Client: The target is a carboxypeptidase regulatory-like domain-containing protein from Planctomycetaceae.

Target sequence: MVNRVSMFLAPLALIACGCSRSDLPELGEVSGHVTLDGEPLSNAIVNFTPVGEGRPSTAQTDADGYYSLQYLAGVNGALIGEHVVTVEPVMTEEMDNYDEENPQAGGEPPPQLPDAAWDGSIKKEVTAEGSTIDIELANGG

Starting minibinder: SDEDLEKLALPIARNDLRRARRDFRRFRRRRGGGGDDDDEDIEYIAKLFKKLAKKYGYLDEELELMVKYFLKKNNLPESFADKILKKVKQ

In silico complex, binder last:
Amino acid sequence: MVNRVSMFLAPLALIACGCSRSDLPELGEVSGHVTLDGEPLSNAIVNFTPVGEGRPSTAQTDADGYYSLQYLAGVNGALIGEHVVTVEPVMTEEMDNYDEENPQAGGEPPPQLPDAAWDGSIKKEVTAEGSTIDIELANGG
Amino acid sequence: SDEDLEKLALPIARNDLRRARRDFRRFRRRRGGGGDDDDEDIEYIAKLFKKLAKKYGYLDEELELMVKYFLKKNNLPESFADKILKKVKQ
């Protein structure tokens, strides 16, 4: 008698359904606005990098300078704890072609943001309750 | 904009991927042409993506998408992807 058709419990082809998301770390939702000299900074990339180890979370600002961090595709938020925050413009093909070692080769230099946007001076805390975190950049000039 | 890039979860990775393309173009230009350069290209690309993978903790599926996109944009055979990905994970 080889009627062990009930052994098809082993071909639970839905095993993948039991594995997803169960390994996610604790995340806090983060959103806010980025401004430069008081004006919305659109088309910029916000990056939250954990102090220490861990995957960063990022977002792109919209026309109003609004961002909402993603940890993974379809997974909002960032790791709990302190992060270094950076902001950079979305790069274009012309900016990718720019060679700072050979400016004569063509291309377009990327827009210049204040040093605080990239120098690691902006630190923010992510909490489990979620946070509205605005990033206010100013040209010191 | 490029639809393949919009599949990436991390917008910062799009910028870094574009910079990696620029660095690779410069690498090939400095080396010149001719000869059998495939192994050198594969090694250099694997080095670039090993840095990105370490920096961002990408999933295997994300890395595969990024590598295949990179090869396509540089007119390199998709068949290089398996060799590159194996070296990235070493």

Every structure and outcome here is a computed prediction, and none rests on a binding measurement.

What does L5F/I12N/G57M do to the binder?

Consultant: Predicted affinity rises, making this candidate the baseline. Binder I12 lies against target I45, N47, T58 and E88, whereas the smaller, polar asparagine keeps only T58. In a binder loop, M57 retains glycine's backbone hydrogen bond to target R55 and adds packing against G54. Position 5 has no lasting contact either way. The added packing may help, but the mutations arrive together, so none can take the credit.

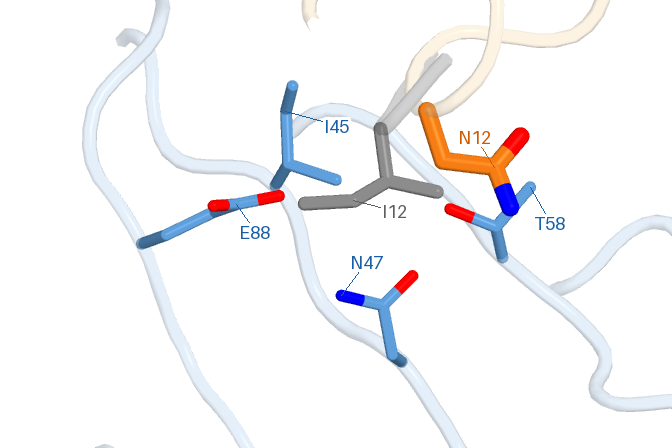
I12N beside target I45, N47, T58 and E88, with the old side chain gray, the new one orange and target residues blue. Each close-up shows one of several predicted models, with close polar atoms joined by dashes; the text follows the consensus of the predictions, so the two can differ.

Client: How about R25Y, in the binder's second helix?

Consultant: Predicted affinity holds level, and the baseline stays. The arginine only grazes target N97, and tyrosine finds no steady partner, so there seems to be little to lose or gain.

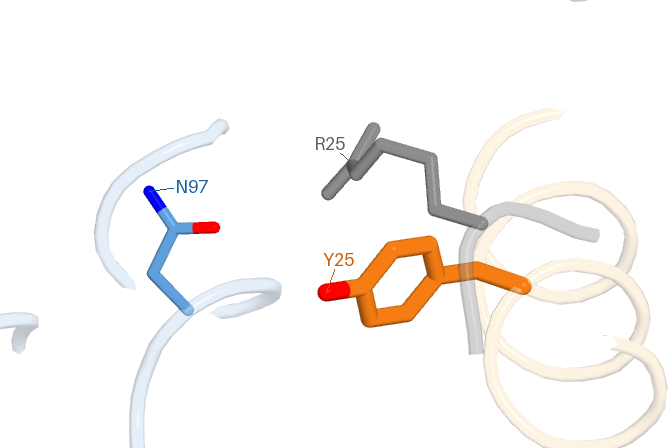
R25Y with target N97.

Client: And A9G/R18L/V88I?

Consultant: This brings a rise in predicted affinity and becomes the baseline. Binder R18, in the second helix, forms a salt bridge with target D96 and a hydrogen bond to the M91 backbone. Leucine gives up both but still packs against M91, T92 and D96, suggesting that a nonpolar side chain is enough here. Binder G9 just brushes target Q70 and A73, and binder position 88 stays out of contact. Their separate shares are unknown.

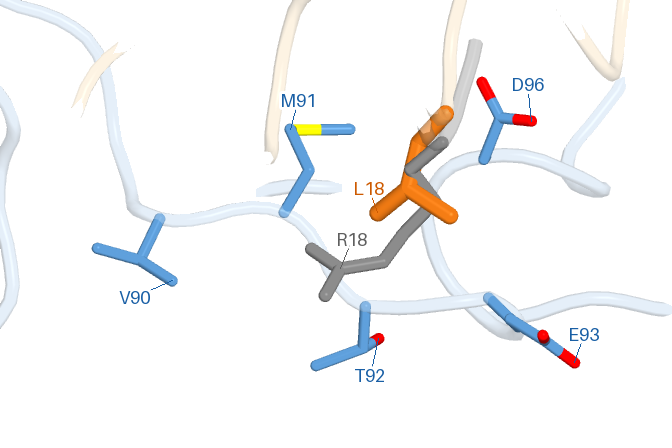
R18L among target V90, M91, T92, E93 and D96.

Client: What happens with L59F/E62Q?

Consultant: Predicted affinity falls sharply, and the candidate is dropped. In the baseline, the binder's loop residue L59 rests on target L72, while E62 in the fourth helix pairs with target R55. Glutamine lacks the charge for that salt bridge, and phenylalanine may be too bulky. The candidate has no reliably placed complex, so these are only inferences.

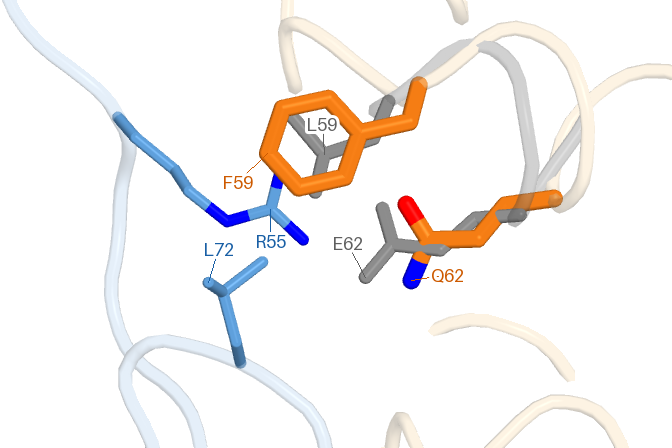
L59F/E62Q with target R55 and L72.

Client: What about Y56R alone?

Consultant: Predicted affinity rises, and R56 joins the baseline. At the end of the binder's third helix, tyrosine only skims target R55 and P56. Arginine skims them too, plus N47 and E88, whose negative charge may suit it. The firmer changes lie elsewhere: binder N12 gains hydrogen bonds to target N47 and, through backbone, T58, and binder R14 packs against target V90. The mutation is responsible, but its effect may be indirect.

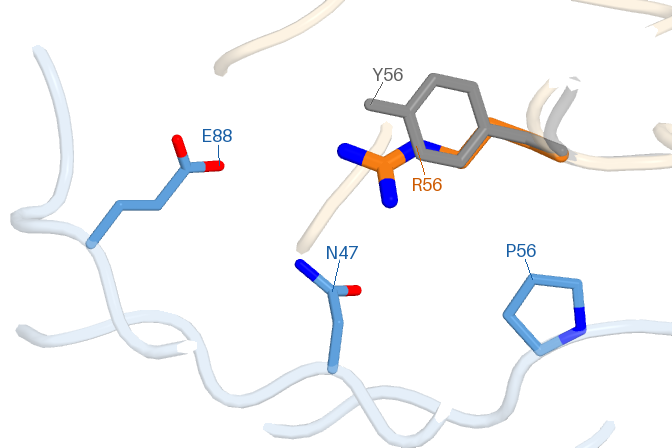
Y56R near target N47, P56 and E88.

Client: How does L10T/M57V/E61F fare?

Consultant: It shows a fall in predicted affinity, so the baseline stands. Binder T10 keeps leucine's contact with target L72 and adds T58, though it offers less nonpolar surface. Binder V57 holds on to target R55 but loses methionine's packing against G54. Position 61 makes no steady contact before or after. Binder N12 also loses its backbone bond to target T58. Shortening two loop side chains may loosen the fit.

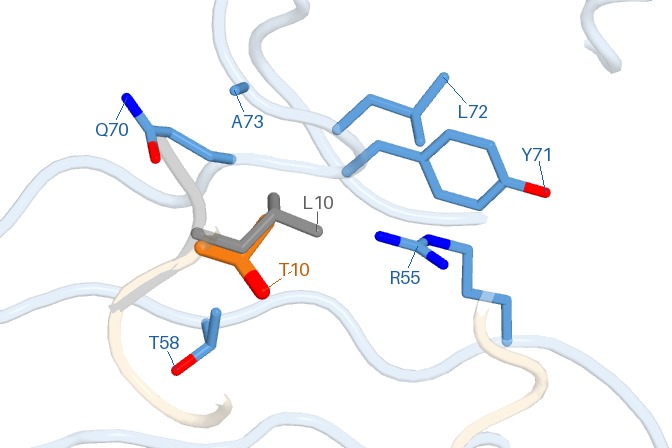
L10T amid target R55, T58, Q70, Y71, L72 and A73.

Client: What comes of P11S/R19M/R22S?

Consultant: Predicted affinity falls, and these are not kept. Binder P11 opens the second helix, lying on target T58, A59 and Q60. Serine trades T58 for I45 and bonds to the Q60 backbone, but lacks proline's rigidity. Binder M19 cannot replace arginine's salt bridge to target E88, although binder R56 now forms one. Position 22 is marginal either way. Binder N12 loses both its hydrogen bonds, which may add to the cost.

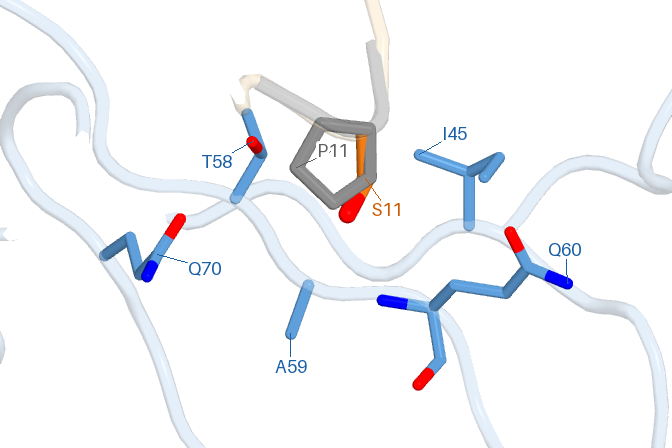
P11S beside target I45, T58, A59, Q60 and Q70.

Client: And L8I/L18F?

Consultant: With this pair predicted affinity rises, giving a new baseline. Binder position 8 only brushes target A73 with either residue. Binder F18 covers target M91 and D96 as leucine does, and its broad ring may fit the methionine better. Elsewhere, binder R30 gains a salt bridge to target E101, while binder R14 lets go of target V90 and M91. These contacts don't settle which mutation helps.

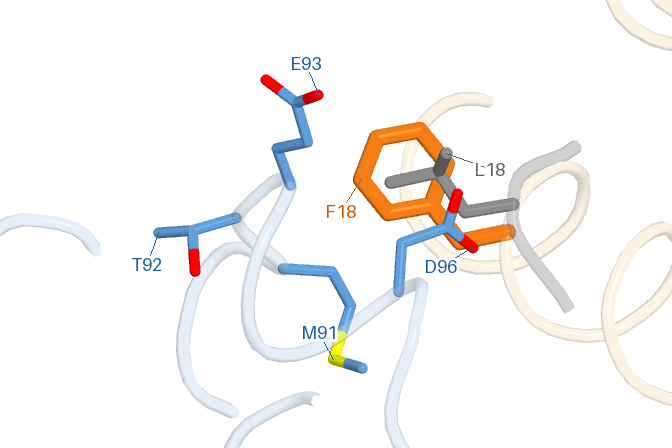
L18F against target M91, T92, E93 and D96.

Client: What does N15Y/R19K/R56N do?

Consultant: Predicted affinity falls a long way, and the baseline remains. Binder N15, in the second helix, hydrogen-bonds to target E88 and to the backbone of P89 and M91. Tyrosine merely leans on E88. Binder K19, though still positive, loses the salt bridge to that glutamate, while N56 keeps arginine's packing on target P56. The binder shifts position, plausibly because its polar hold around target E88 is gone.

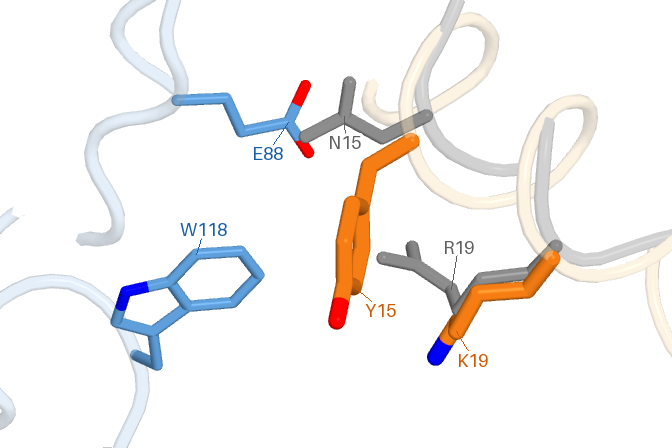
N15Y/R19K with target E88 and W118, the old binder superimposed on the new pose.

Client: How about L10T/N15F/R22I?

Consultant: The fall in predicted affinity is large, and the candidate is set aside. Binder F15 packs against target I45 and V90, but its ring cannot make asparagine's hydrogen bonds. Binder T10 again adds target T58 to L72, and position 22 goes from grazing target Y98 to packing on D96. The new packing apparently doesn't repay the lost bonds, though position 15 isn't tested alone.

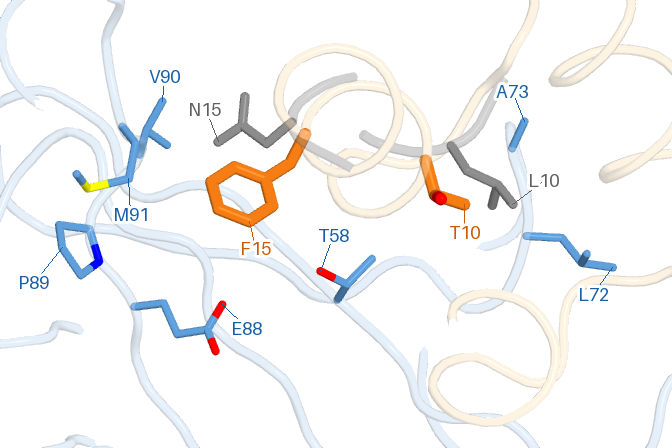
N15F and L10T with target T58, L72, A73, E88, P89, V90 and M91, the old binder overlaid on the new pose.

Client: What about N12F/N15Y/F18Y?

Consultant: Predicted affinity falls steeply, so nothing carries forward. No dependable binding pose emerges, leaving only the old contacts to reason from. Rings replace both binder asparagines, which bond to target N47 and T58 and to E88, P89 and M91, and the ring over target M91 gains a hydroxyl. Losing both small polar side chains is a plausible cause.

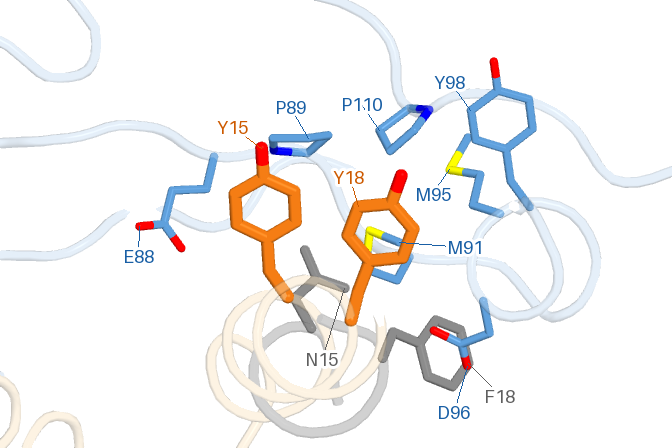
N15Y and F18Y with target E88, P89, M91, M95, D96, Y98 and P110.

Client: And P11T/N12D/R25L?

Consultant: This candidate is discarded after a large fall in predicted affinity. Binder T11 swaps proline's contact with target T58 for I45. Binder D12 still touches target T58 but loses the hydrogen bonds to it and N47. Aspartate matches asparagine in size, yet has no side-chain hydrogen to donate and brings negative charge toward an acidic surface. In this baseline binder R25 bonds to the target's D96 backbone, and leucine loses that too.

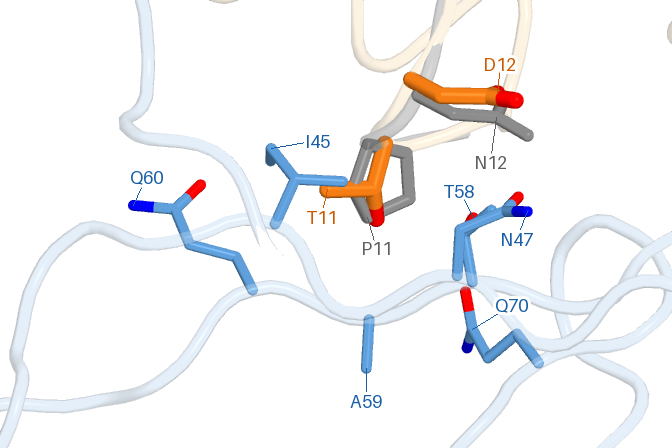
P11T and N12D with target I45, N47, T58, A59, Q60 and Q70.

Client: What happens with P11T/L59M?

Consultant: Predicted affinity falls, leaving the baseline in place. Binder T11 again moves from target T58 to I45, and neighboring N12 loses its backbone bond to T58, as in every candidate that replaces this proline. Proline may therefore position the start of the helix. Binder M59 also only grazes target R55 and L72, whereas leucine packs against L72, so either mutation could contribute.

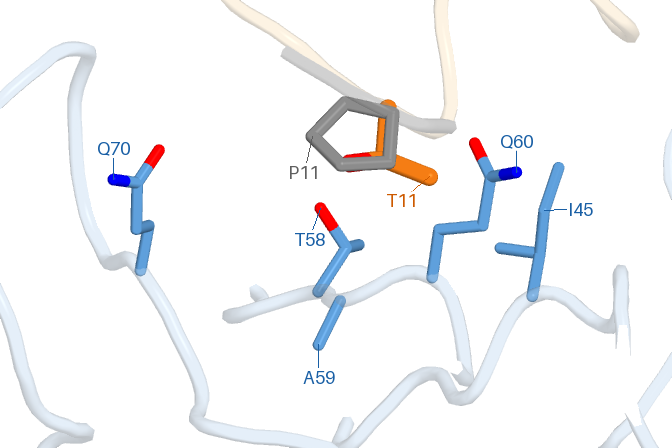
P11T near target I45, T58, A59, Q60 and Q70.

Client: How does R21K/L59V compare?

Consultant: Predicted affinity is about the same, and the baseline is retained. Binder position 21 switches its salt bridge from target D96 to E93, and V59 preserves the packing on target L72. Both seem to be adequate substitutes. Binder R26 and R30 lose touch with target E101 at no evident net cost.

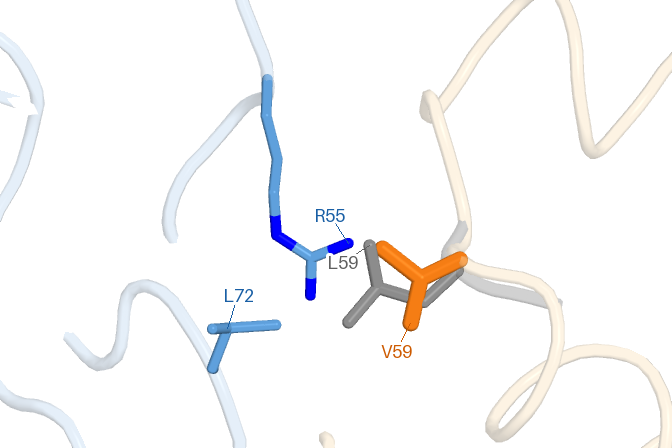
L59V with target R55 and L72, the old binder superimposed on the new pose.

Client: What about N15A/F18Y/R56Y?

Consultant: Predicted affinity falls heavily, and these mutations are left behind. Binder A15 touches target E88 but forms none of asparagine's hydrogen bonds. Binder Y18 keeps target M91 and D96 and adds P110, while Y56 only skims P56, undoing an earlier favorable mutation. Since small and large replacements at position 15 both accompany big losses, missing hydrogen bonds explain the pattern better than bulk alone.

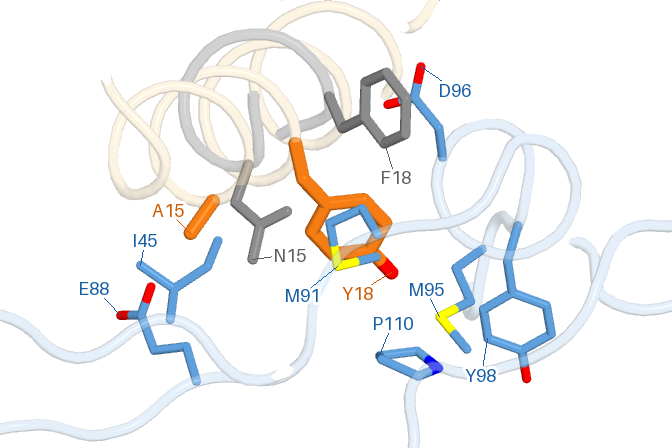
F18Y and N15A with target I45, E88, M91, M95, D96, Y98 and P110.

Client: And R22K?

Consultant: There is no real change in predicted affinity, so the baseline keeps arginine. It barely reaches target Y98, and lysine only brushes M95, D96 and Y98. Binder R29 and R30 lose their salt bridges to target D99 and E101, again hinting that this edge of the interface matters less.

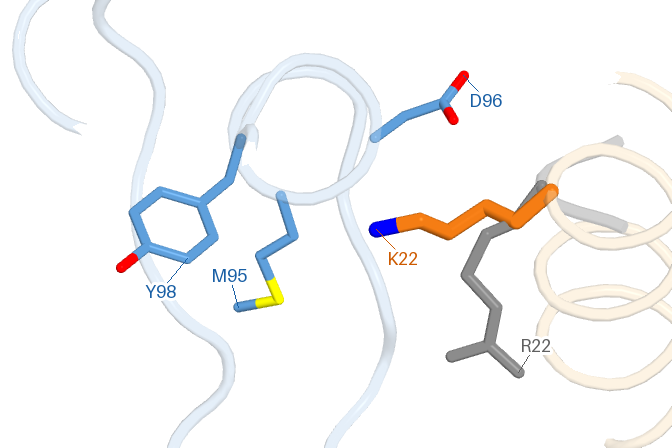
R22K near target M95, D96 and Y98.

Client: Which design comes out best overall?

Consultant: The baseline carrying L5F/L8I/A9G/I12N/R18F/Y56R/G57M/V88I. Its predicted affinity is far above that of the starting binder, and its interface is modelled with confidence.

Final sequence: SDEDFEKIGLPNARNDLFRARRDFRRFRRRRGGGGDDDDEDIEYIAKLFKKLAKKRMYLDEELELMVKYFLKKNNLPESFADKILKKIKQ

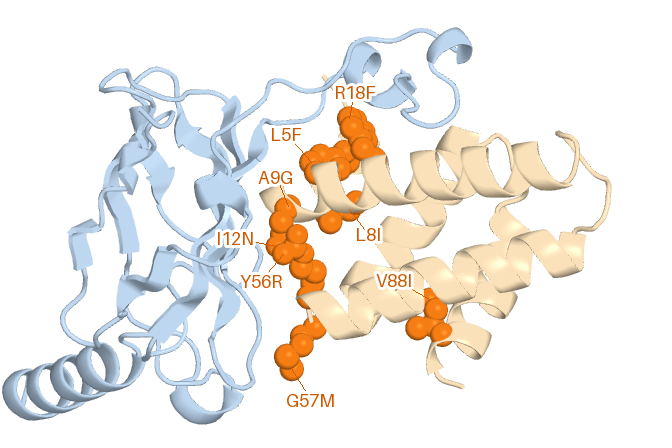
The whole final complex, with the target pale blue, the binder pale orange and side chains that differ from the start as orange spheres.

Client: So what does this target want from a binder?

Consultant: The predictions favor an interface carried by the binder's second helix: proline at 11 on target T58, A59 and Q60, asparagine at 12 bonding to N47 and T58, and asparagine at 15 bonding to E88 and the P89 and M91 backbone. They also favor a nonpolar residue such as phenylalanine at 18 over target M91, and arginine at 19 opposite E88. Positive side chains farther along meet target D96, D99 and E101, though these pairings appear more flexible.

Elsewhere, they favor arginine over tyrosine at binder position 56, methionine at 57 against target G54 and R55, and glutamate at 62 paired with R55. Target L72 appears to suit leucine at binder position 10 and leucine or valine at 59.

The changes to avoid are those that remove the asparagines' hydrogen bonds, replace binder P11, or break the salt bridges from binder R19 and E62. Most of this evidence comes from combined mutations, so the overall pattern is firmer than the case for any one residue.